The starting design is a nanobody against a cystatin domain-containing protein from Lupinus luteus.

Target sequence: MAASFSVFVPIDHTDPSVREFATFAVAKHNRDSRQNLKFESVVKAEMKEADFPIYRIGLTAKNGDAVNNYETTNLETL

Starting nanobody: QVQLQESGGGLVQAGGSLRLSCAASGGTSGLLGMGWFRQAPGKEREFVAASFIRTGRTYYADSVRGRFTISRDNAKNTVYLEMNSLKPEDTAVYYCAAYVVTLTSTPGPELEVFWGQGTQVTVSS

Here is the predicted structure of the unmutated complex.
């Protein structure tokens, strides 16, 4: 619906494109923040229809010995 | 942070054409795509078109589909909006938008968007 507010719904988080977006987000974060997070896994992926598809991806990454949860918002079709 | 510079606005008669440009600079390493929004007097800013880098896909608002064409020069991080068959209803300030990837440890905004200063398009009847 062009004027309707949509909601995020789950999508297949094992899709290789989702992992590619997740690794891109971690790499960009490391460059901007001068950190060395180690991408670990994608744990969830969601999509919302708007003027274009919006993807919200949950992932884990290691910061030293700690494994933490992160979220990235990505755009465009997978 | 990314900076955006629009150009190409102006006054044109109905049925005419204009081409808008927007160049992105600074902080472009996480750039996902670029697009255009517009805001007419007394109205909310509305989506016009978007172009995404990875897939090359383009998206258009229904009101402009078939009349406007968005394109991108990948080498220069520049997006263009070719506007044909212009109507008085297209009169608005046109804003360039840049979409940049983020990574957060808590839920953040659904979308990180950077905006240009806008360029006026006026279509006279």
């Amino acid at each position: 619906m062009a004027a309707s507010f949509s909601v995020f719904v789950p999508i297949d988080h094992t899709d290789p494109s989702v992992r590619e977006f997740a690794t891109f987000a971690v790499a960009k974060h490391n460059r901007d923040s001068r950190q060395n997070l180690k991408f670990e896994s994608v744990v969830k992926a969601e999509m919302k229809e708007a003027d274009f598809p919006i993807y919200r991806i949950g992932l884990t990454a290691k910061n030293g010995d700690a494994v933490n949860n992160y979220e990235t918002t990505n755009l465009e079709t997978l | 942070q990314v900076q955006l510079q629009e150009s190409g606005g102006g006054l044109v008669q109905a049925g005419g054409s204009l081409r808008l440009s927007c160049a992105a600079s600074g902080g472009t390493s996480g750039l996902l795509g670029m697009g255009w929004f517009r805001q007419a007097p007394g109205k909310e800013r509305e989506f016009v078109a978007a172009s995404f880098i990875r897939t090359g896909r383009t998206y258009y608002a229904d009101s402009v589909r078939g009349r406007f064409t968005i394109s991108r020069d990948n080498a220069k991080n520049t997006v263009y909006l070719e506007m044909n068959s212009l109507k008085p209803e297209d009169t608005a300030v046109y804003y360039c938008a840049a979409y940049v990837v983020t990574l957060t440890s808590t839920p953040g905004p659904e979308l990180e968007v950077f905006w240009g200063q806008g360029t006026q398009v006026t279509v006279s009847s």

Residues are numbered sequentially along each chain, not by an antibody scheme. The nanobody's CDR3 runs along a target strand, hydrogen bonding to Glu71, Thr72 and Thr73, while its own Val101 and Leu103 rest against the target helix. Binder Phe47, Ala50, Phe52, Tyr59 and Tyr99 gather around a target loop residue that is also numbered Phe52.

None of these binders has been made or tested, so all structures and outcomes are computed predictions. Each candidate is built on the best design so far, called the template, and compared with it.

What does p.Tyr99Asp/p.Leu103Val do in CDR3?

The candidate ranks far worse. In the template, Tyr99 lies against target Phe52 and Leu75, and Leu103 against target Val26, His29 and Tyr70. Shrinking both side chains and adding a charge probably undermines this hydrophobic packing, but no reliable pose emerges, and the blame cannot be divided.

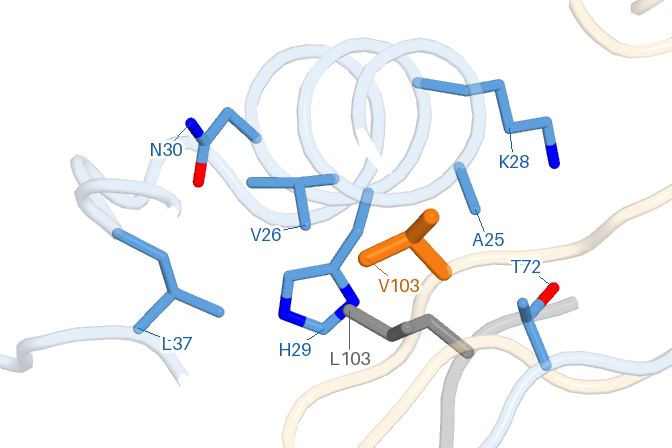
p.Leu103Val is overlaid on the template's pose, with the old side chain gray, the new one orange and target residues, including Val26 and His29, blue. Only one of the repeated predictions is pictured each time, with dashes for its possible hydrogen bonds; a bond that most other predictions lack is treated as absent in the text.

How does p.Ser29Asp/p.Thr106Ser fare?

The modelled interface improves, and this becomes the template. In CDR1, Ser29 only grazed the target, whereas Asp29 meets target Lys28 and forms a salt bridge with Arg31, despite the nearby negative charge of Asp32. In CDR3, Ser106 gains a backbone hydrogen bond with target Asn69 and contact with Glu71, where Thr106 had no lasting partner. Binder Arg54 loses its salt bridge to target Glu20. Either substitution could account for the net gain.

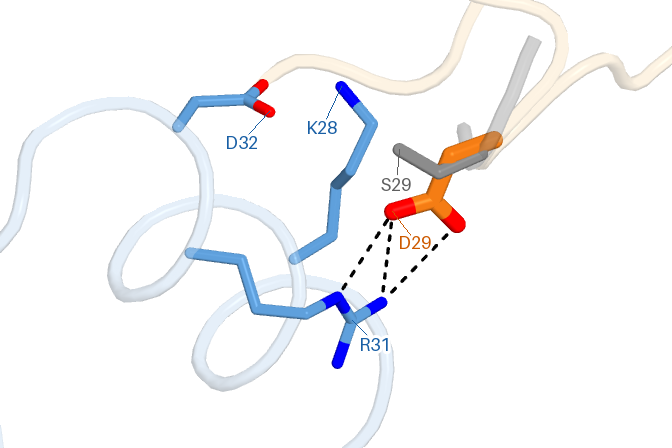
p.Ser29Asp is shown with target Lys28, Arg31 and Asp32.

What follows from p.Gly108Ser in CDR3?

The ranking is about level, so the template stays. Ser108 makes a backbone hydrogen bond to target Glu71, which glycine only brushed, while binder Glu110 loses contact with target Phe8 and its salt bridge to Lys48. These changes may cancel, or may each matter little.

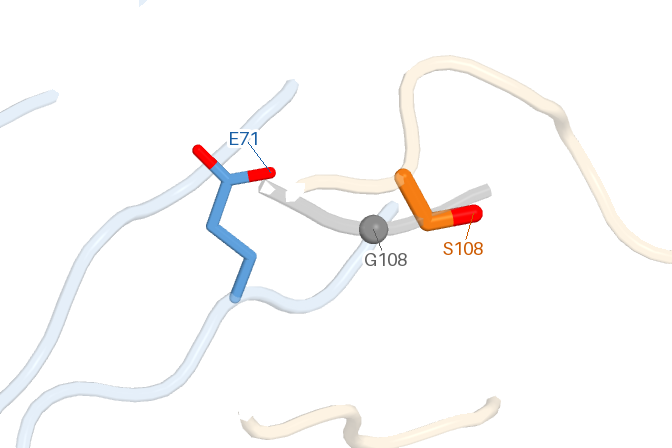
p.Gly108Ser is shown beside target Glu71.

What happens with p.Leu103Arg/p.Pro107Val, also in CDR3?

This is a far poorer predicted binder, with no dependable pose. The template's Leu103 nestles between helix and strands, among target Val26, His29, Leu59 and Tyr70, whereas Pro107 hardly reaches target Glu71. A long, charged arginine in that largely nonpolar pocket is the likelier cause, though it is not isolated here.

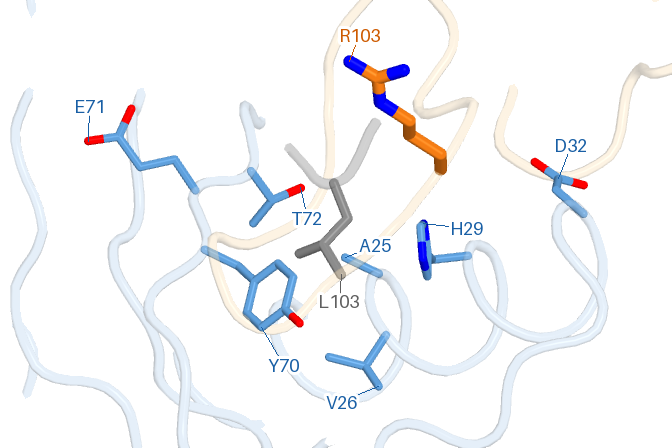
p.Leu103Arg is overlaid on the template's pose near target Val26, His29 and Tyr70.

And p.Leu103Val by itself?

It ranks worse. Valine still touches target His29 and Tyr70 and picks up Ala25, but no longer reaches Val26 or Leu59, suggesting that the pocket needs leucine's length as well as its hydrophobicity. The milder loss also hints that Asp99 contributed to the first candidate's collapse, although the templates differ.

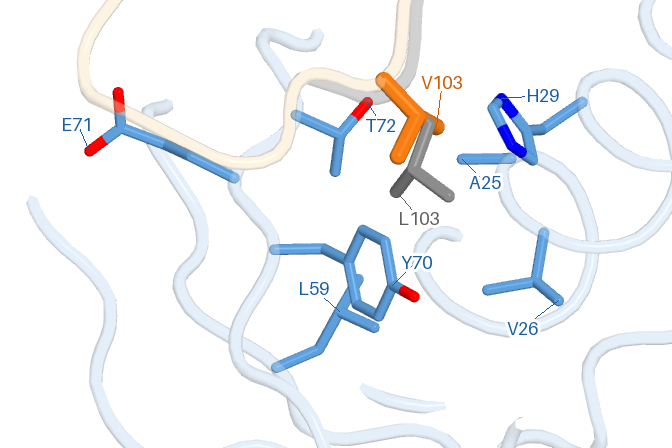
p.Leu103Val is shown among target Ala25, Val26, His29, Leu59 and Tyr70.

What is the effect of p.Phe52Ser/p.Ile53Trp in CDR2?

The result is a better predicted binder, and both substitutions are carried forward. Binder Phe52 leaned on target Phe52, Leu75 and Glu76; the small, polar serine instead hydrogen bonds to Glu76. Trp53 bonds to that same glutamate through its backbone, where Ile53 had no stable contact. Binder Asp29 also gains a salt bridge to target Lys28. Hydrogen bond donors seem to suit this acidic spot, though neither substitution can be credited alone.

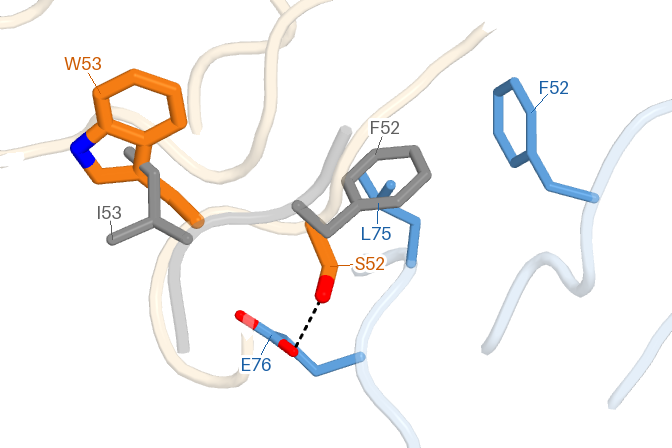
p.Phe52Ser/p.Ile53Trp is shown with target Phe52, Leu75 and Glu76.

How does p.Leu32Thr in CDR1 compare?

The modelled interface deteriorates. Leu32 rests on target Phe21 and Asn74. Threonine hydrogen bonds to target Asn74 and the backbone of Leu75 and Glu76, but leaves Phe21, and binder Asp29 loses its salt bridge to target Lys28. The new polar bonds apparently fail to repay those losses.

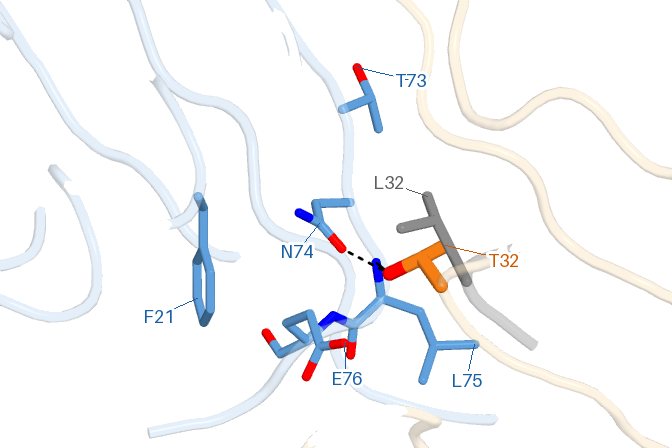
p.Leu32Thr is shown with target Phe21, Asn74, Leu75 and Glu76.

Where does p.Tyr59Gly/p.Leu111Ile land?

It ranks worse than the template. In CDR2, Tyr59 covered target Phe52 and Pro53, while glycine merely skims Asp51. In CDR3, Ile111 keeps leucine's contact with target Thr73 but exchanges Phe52 for Leu75. Both substitutions withdraw packing from target Phe52, a plausible shared cause.

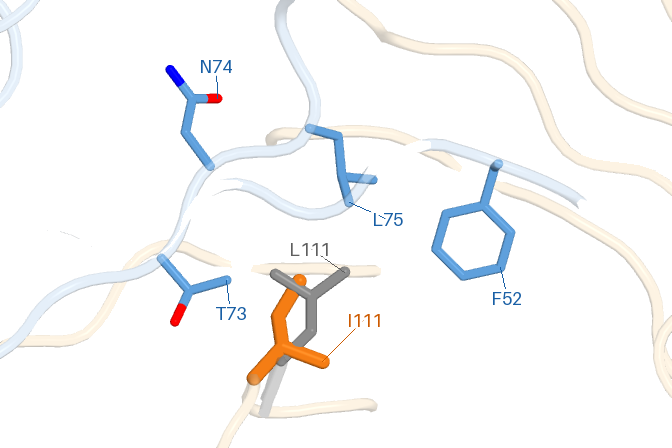
p.Leu111Ile is shown with target Phe52, Thr73 and Leu75.

What about p.Thr104Pro in CDR3?

The candidate ranks far worse and cannot be placed reliably on the target. Thr104 pairs backbone to backbone with target Glu71. Proline lacks an amide hydrogen and restricts the chain's shape, so it probably breaks this pairing with the strand.

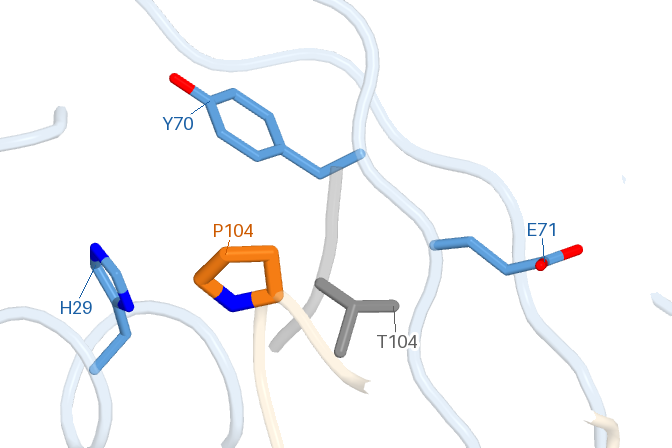
p.Thr104Pro is shown near target His29, Tyr70 and Glu71.

What does p.Pro109Ala do further along that loop?

It ranks better and becomes the template. Pro109 had no persistent contact, but Ala109 lies against target Arg56 and Glu71 and hydrogen bonds to them through its backbone. Nearby, binder Leu111 gains target Ile54 and Asn74. Removing the proline ring frees an amide and likely lets CDR3 settle closer to the strands.

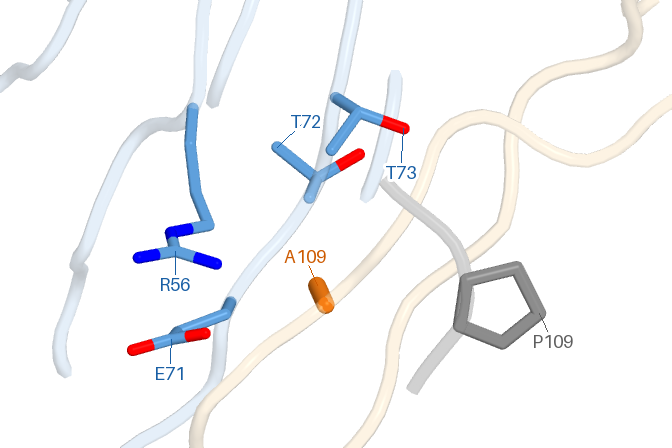
p.Pro109Ala is shown with target Arg56 and Glu71, the old binder overlaid on the new pose.

How does p.Leu32His/p.Leu103Tyr turn out?

It is a much poorer predicted binder, without a trustworthy pose. Binder Leu32 had contacted target Phe21 and Asn74, and binder Leu103 had filled the pocket by the helix. Tyrosine may be too bulky for that pocket and histidine a poor fit beside target Phe21, but their effects cannot be separated.

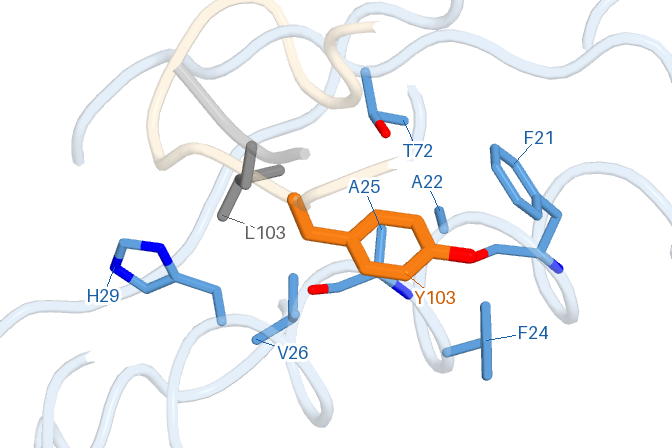
p.Leu103Tyr is overlaid on the template's pose near target Ala25, Val26 and His29.

What comes of p.Leu32Tyr?

The candidate ranks worse. Tyrosine retains target Phe21 and Asn74 and adds Leu75. However, binder Asp29 loses its salt bridge to target Lys28, and binder Arg54 and Thr55 lose their backbone bonds to target Glu76. Since the smaller threonine also did worse, leucine's particular shape may help seat the surrounding loops.

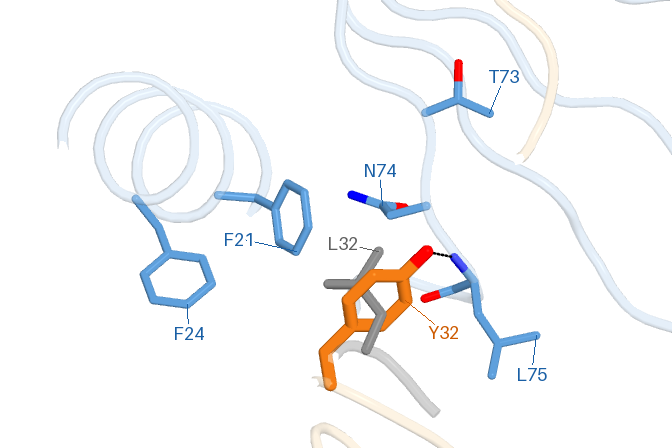
p.Leu32Tyr is shown with target Phe21, Asn74 and Leu75.

How does the design respond to p.Thr55Ser in CDR2?

The modelled interface is about as good as before, and the template is kept. Serine preserves threonine's side-chain hydrogen bond to target Glu76, though not the backbone one. Threonine's extra methyl group appears to matter little.

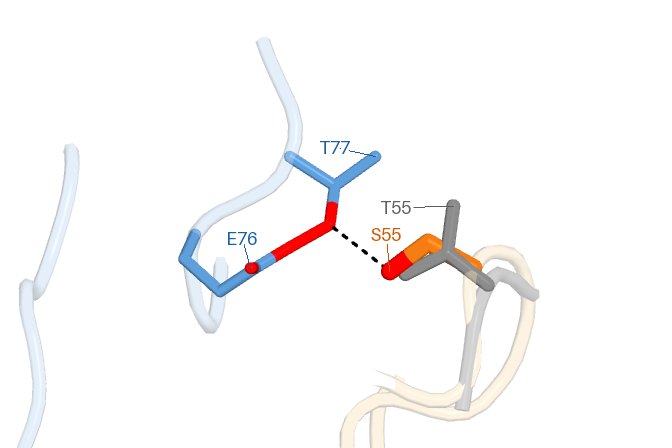
p.Thr55Ser is shown beside target Glu76 and Thr77.

And to p.Glu110Gln in CDR3?

It ranks about the same, leaving the template in place. Neutral glutamine gives up the salt bridge to target Lys48 but keeps the backbone hydrogen bond to Thr73. The charge pair therefore seems dispensable, as salt bridges often are when water competes for them.

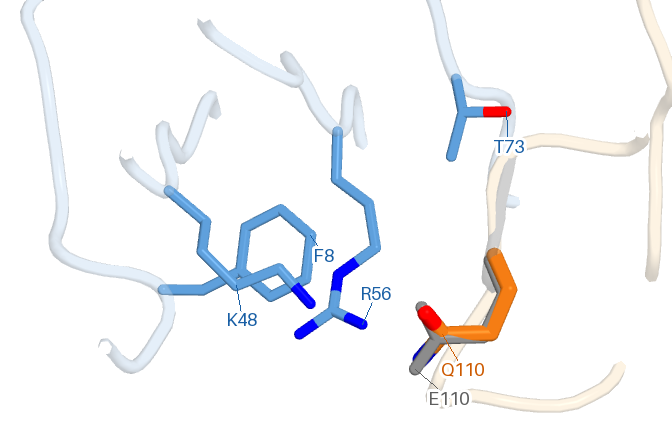
p.Glu110Gln is shown with target Phe8, Lys48, Arg56 and Thr73.

What does p.Tyr99Gln/p.Leu111Gln bring?

The modelled interface deteriorates sharply. Both CDR3 positions lose target Phe52: Gln99 keeps only target Leu75, and Gln111 only target Thr73, letting go of Ile54 and Asn74. Polar amides are probably poor replacements for the hydrophobic side chains around that aromatic ring.

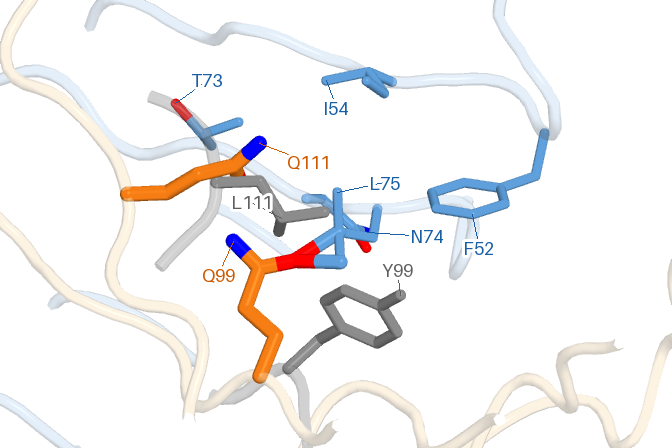
p.Tyr99Gln/p.Leu111Gln is shown with target Phe52, Ile54, Thr73 and Leu75.

How does p.Leu103Tyr/p.Pro107Glu perform?

It ranks far worse, and no credible pose is found. Tyrosine again replaces the leucine in the pocket, while glutamate puts a negative charge where proline skirted target Glu71. Repulsion could contribute, but the similar fate of both Tyr103 candidates points toward crowding in the pocket.

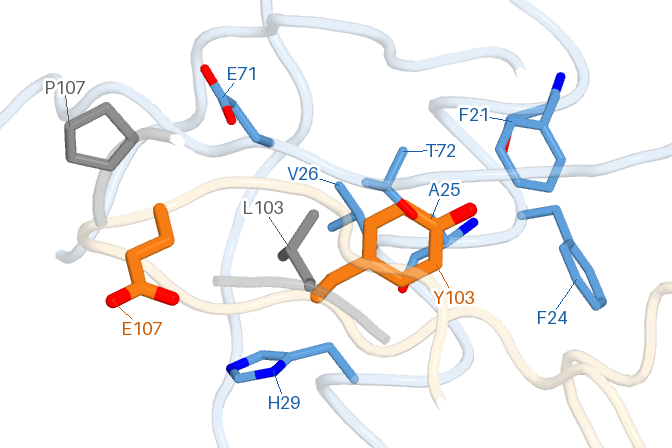
p.Leu103Tyr/p.Pro107Glu is overlaid on the template's pose near target Val26, His29 and Glu71.

What is the result of p.Leu111Asn?

A far poorer predicted binder results. Leucine fitted against target Phe52, Ile54, Thr73 and Asn74, whereas asparagine makes only glancing contact with Thr73, Asn74 and Leu75. The salt bridge to target Lys28 and some CDR2 backbone bonds to target Glu76 also disappear. This single substitution suggests that nonpolar packing here supports the wider interface.

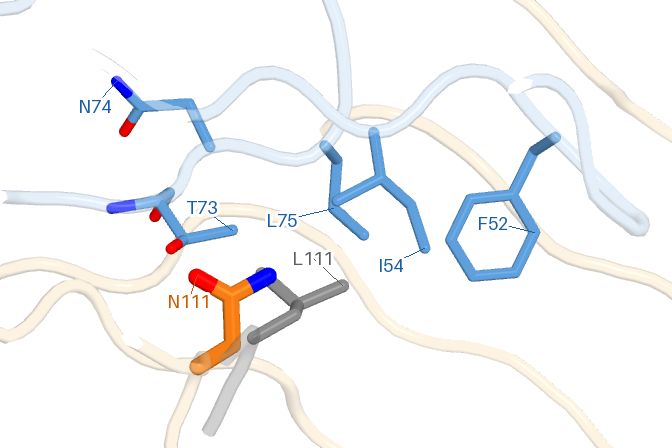
p.Leu111Asn is shown among target Phe52, Ile54, Thr73 and Asn74.

What happens with p.Leu32Phe/p.Ala109Ser?

The candidate ranks worse. Phe32 adds contact with target Leu75, and Ser109 keeps alanine's backbone bonds while trading its packing for side-chain hydrogen bonds to target Glu71 and Thr73. Yet the same links to target Lys28 and Glu76 vanish as with Tyr32. That resemblance implicates the aromatic ring, without clearing the serine.

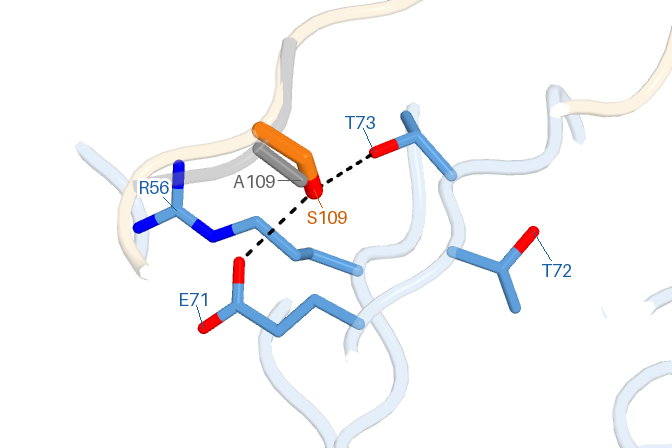
p.Ala109Ser is shown with target Arg56, Glu71 and Thr73.

Which design comes out best overall?

It is the template carrying p.Ser29Asp/p.Phe52Ser/p.Ile53Trp/p.Thr106Ser/p.Pro109Ala, which ranks far better than the start and has a confidently predicted interface.

Final nanobody: QVQLQESGGGLVQAGGSLRLSCAASGGTDGLLGMGWFRQAPGKEREFVAASSWRTGRTYYADSVRGRFTISRDNAKNTVYLEMNSLKPEDTAVYYCAAYVVTLTSSPGAELEVFWGQGTQVTVSS

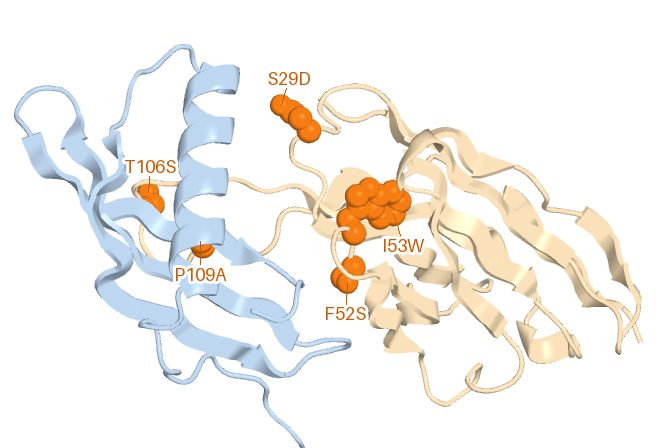
The whole final complex is shown with the target pale blue, the binder pale orange and the substituted side chains as orange spheres.

What does this target want from a binder?

The predictions favor well-fitted hydrophobic side chains at the core. Binder Leu103 suits the pocket formed by target Val26, His29, Leu59 and Tyr70, with binder Val101 against the helix. Binder Tyr59, Tyr99 and Leu111, helped by Phe47 and Ala50, enclose target Phe52. At binder position 32, leucine fares better than the smaller or aromatic replacements tried.

Around this core, they favor a CDR3 backbone free to hydrogen bond with the target strands, especially at binder positions 104 and 109. They also support an acidic residue at 29 facing target Lys28 and Arg31, and small hydroxyl side chains at 52 and 55 facing target Glu76, although Asp29 and Ser52 each arrived with another substitution. The charge at binder position 110 appears optional.

The binder choices they disfavor are proline at 104 or 109, shorter, bulkier or charged residues at 103, and loss of hydrophobic bulk at 59, 99 or 111. Extra contacts are not expected to help when they come at the cost of those already holding the loops in place.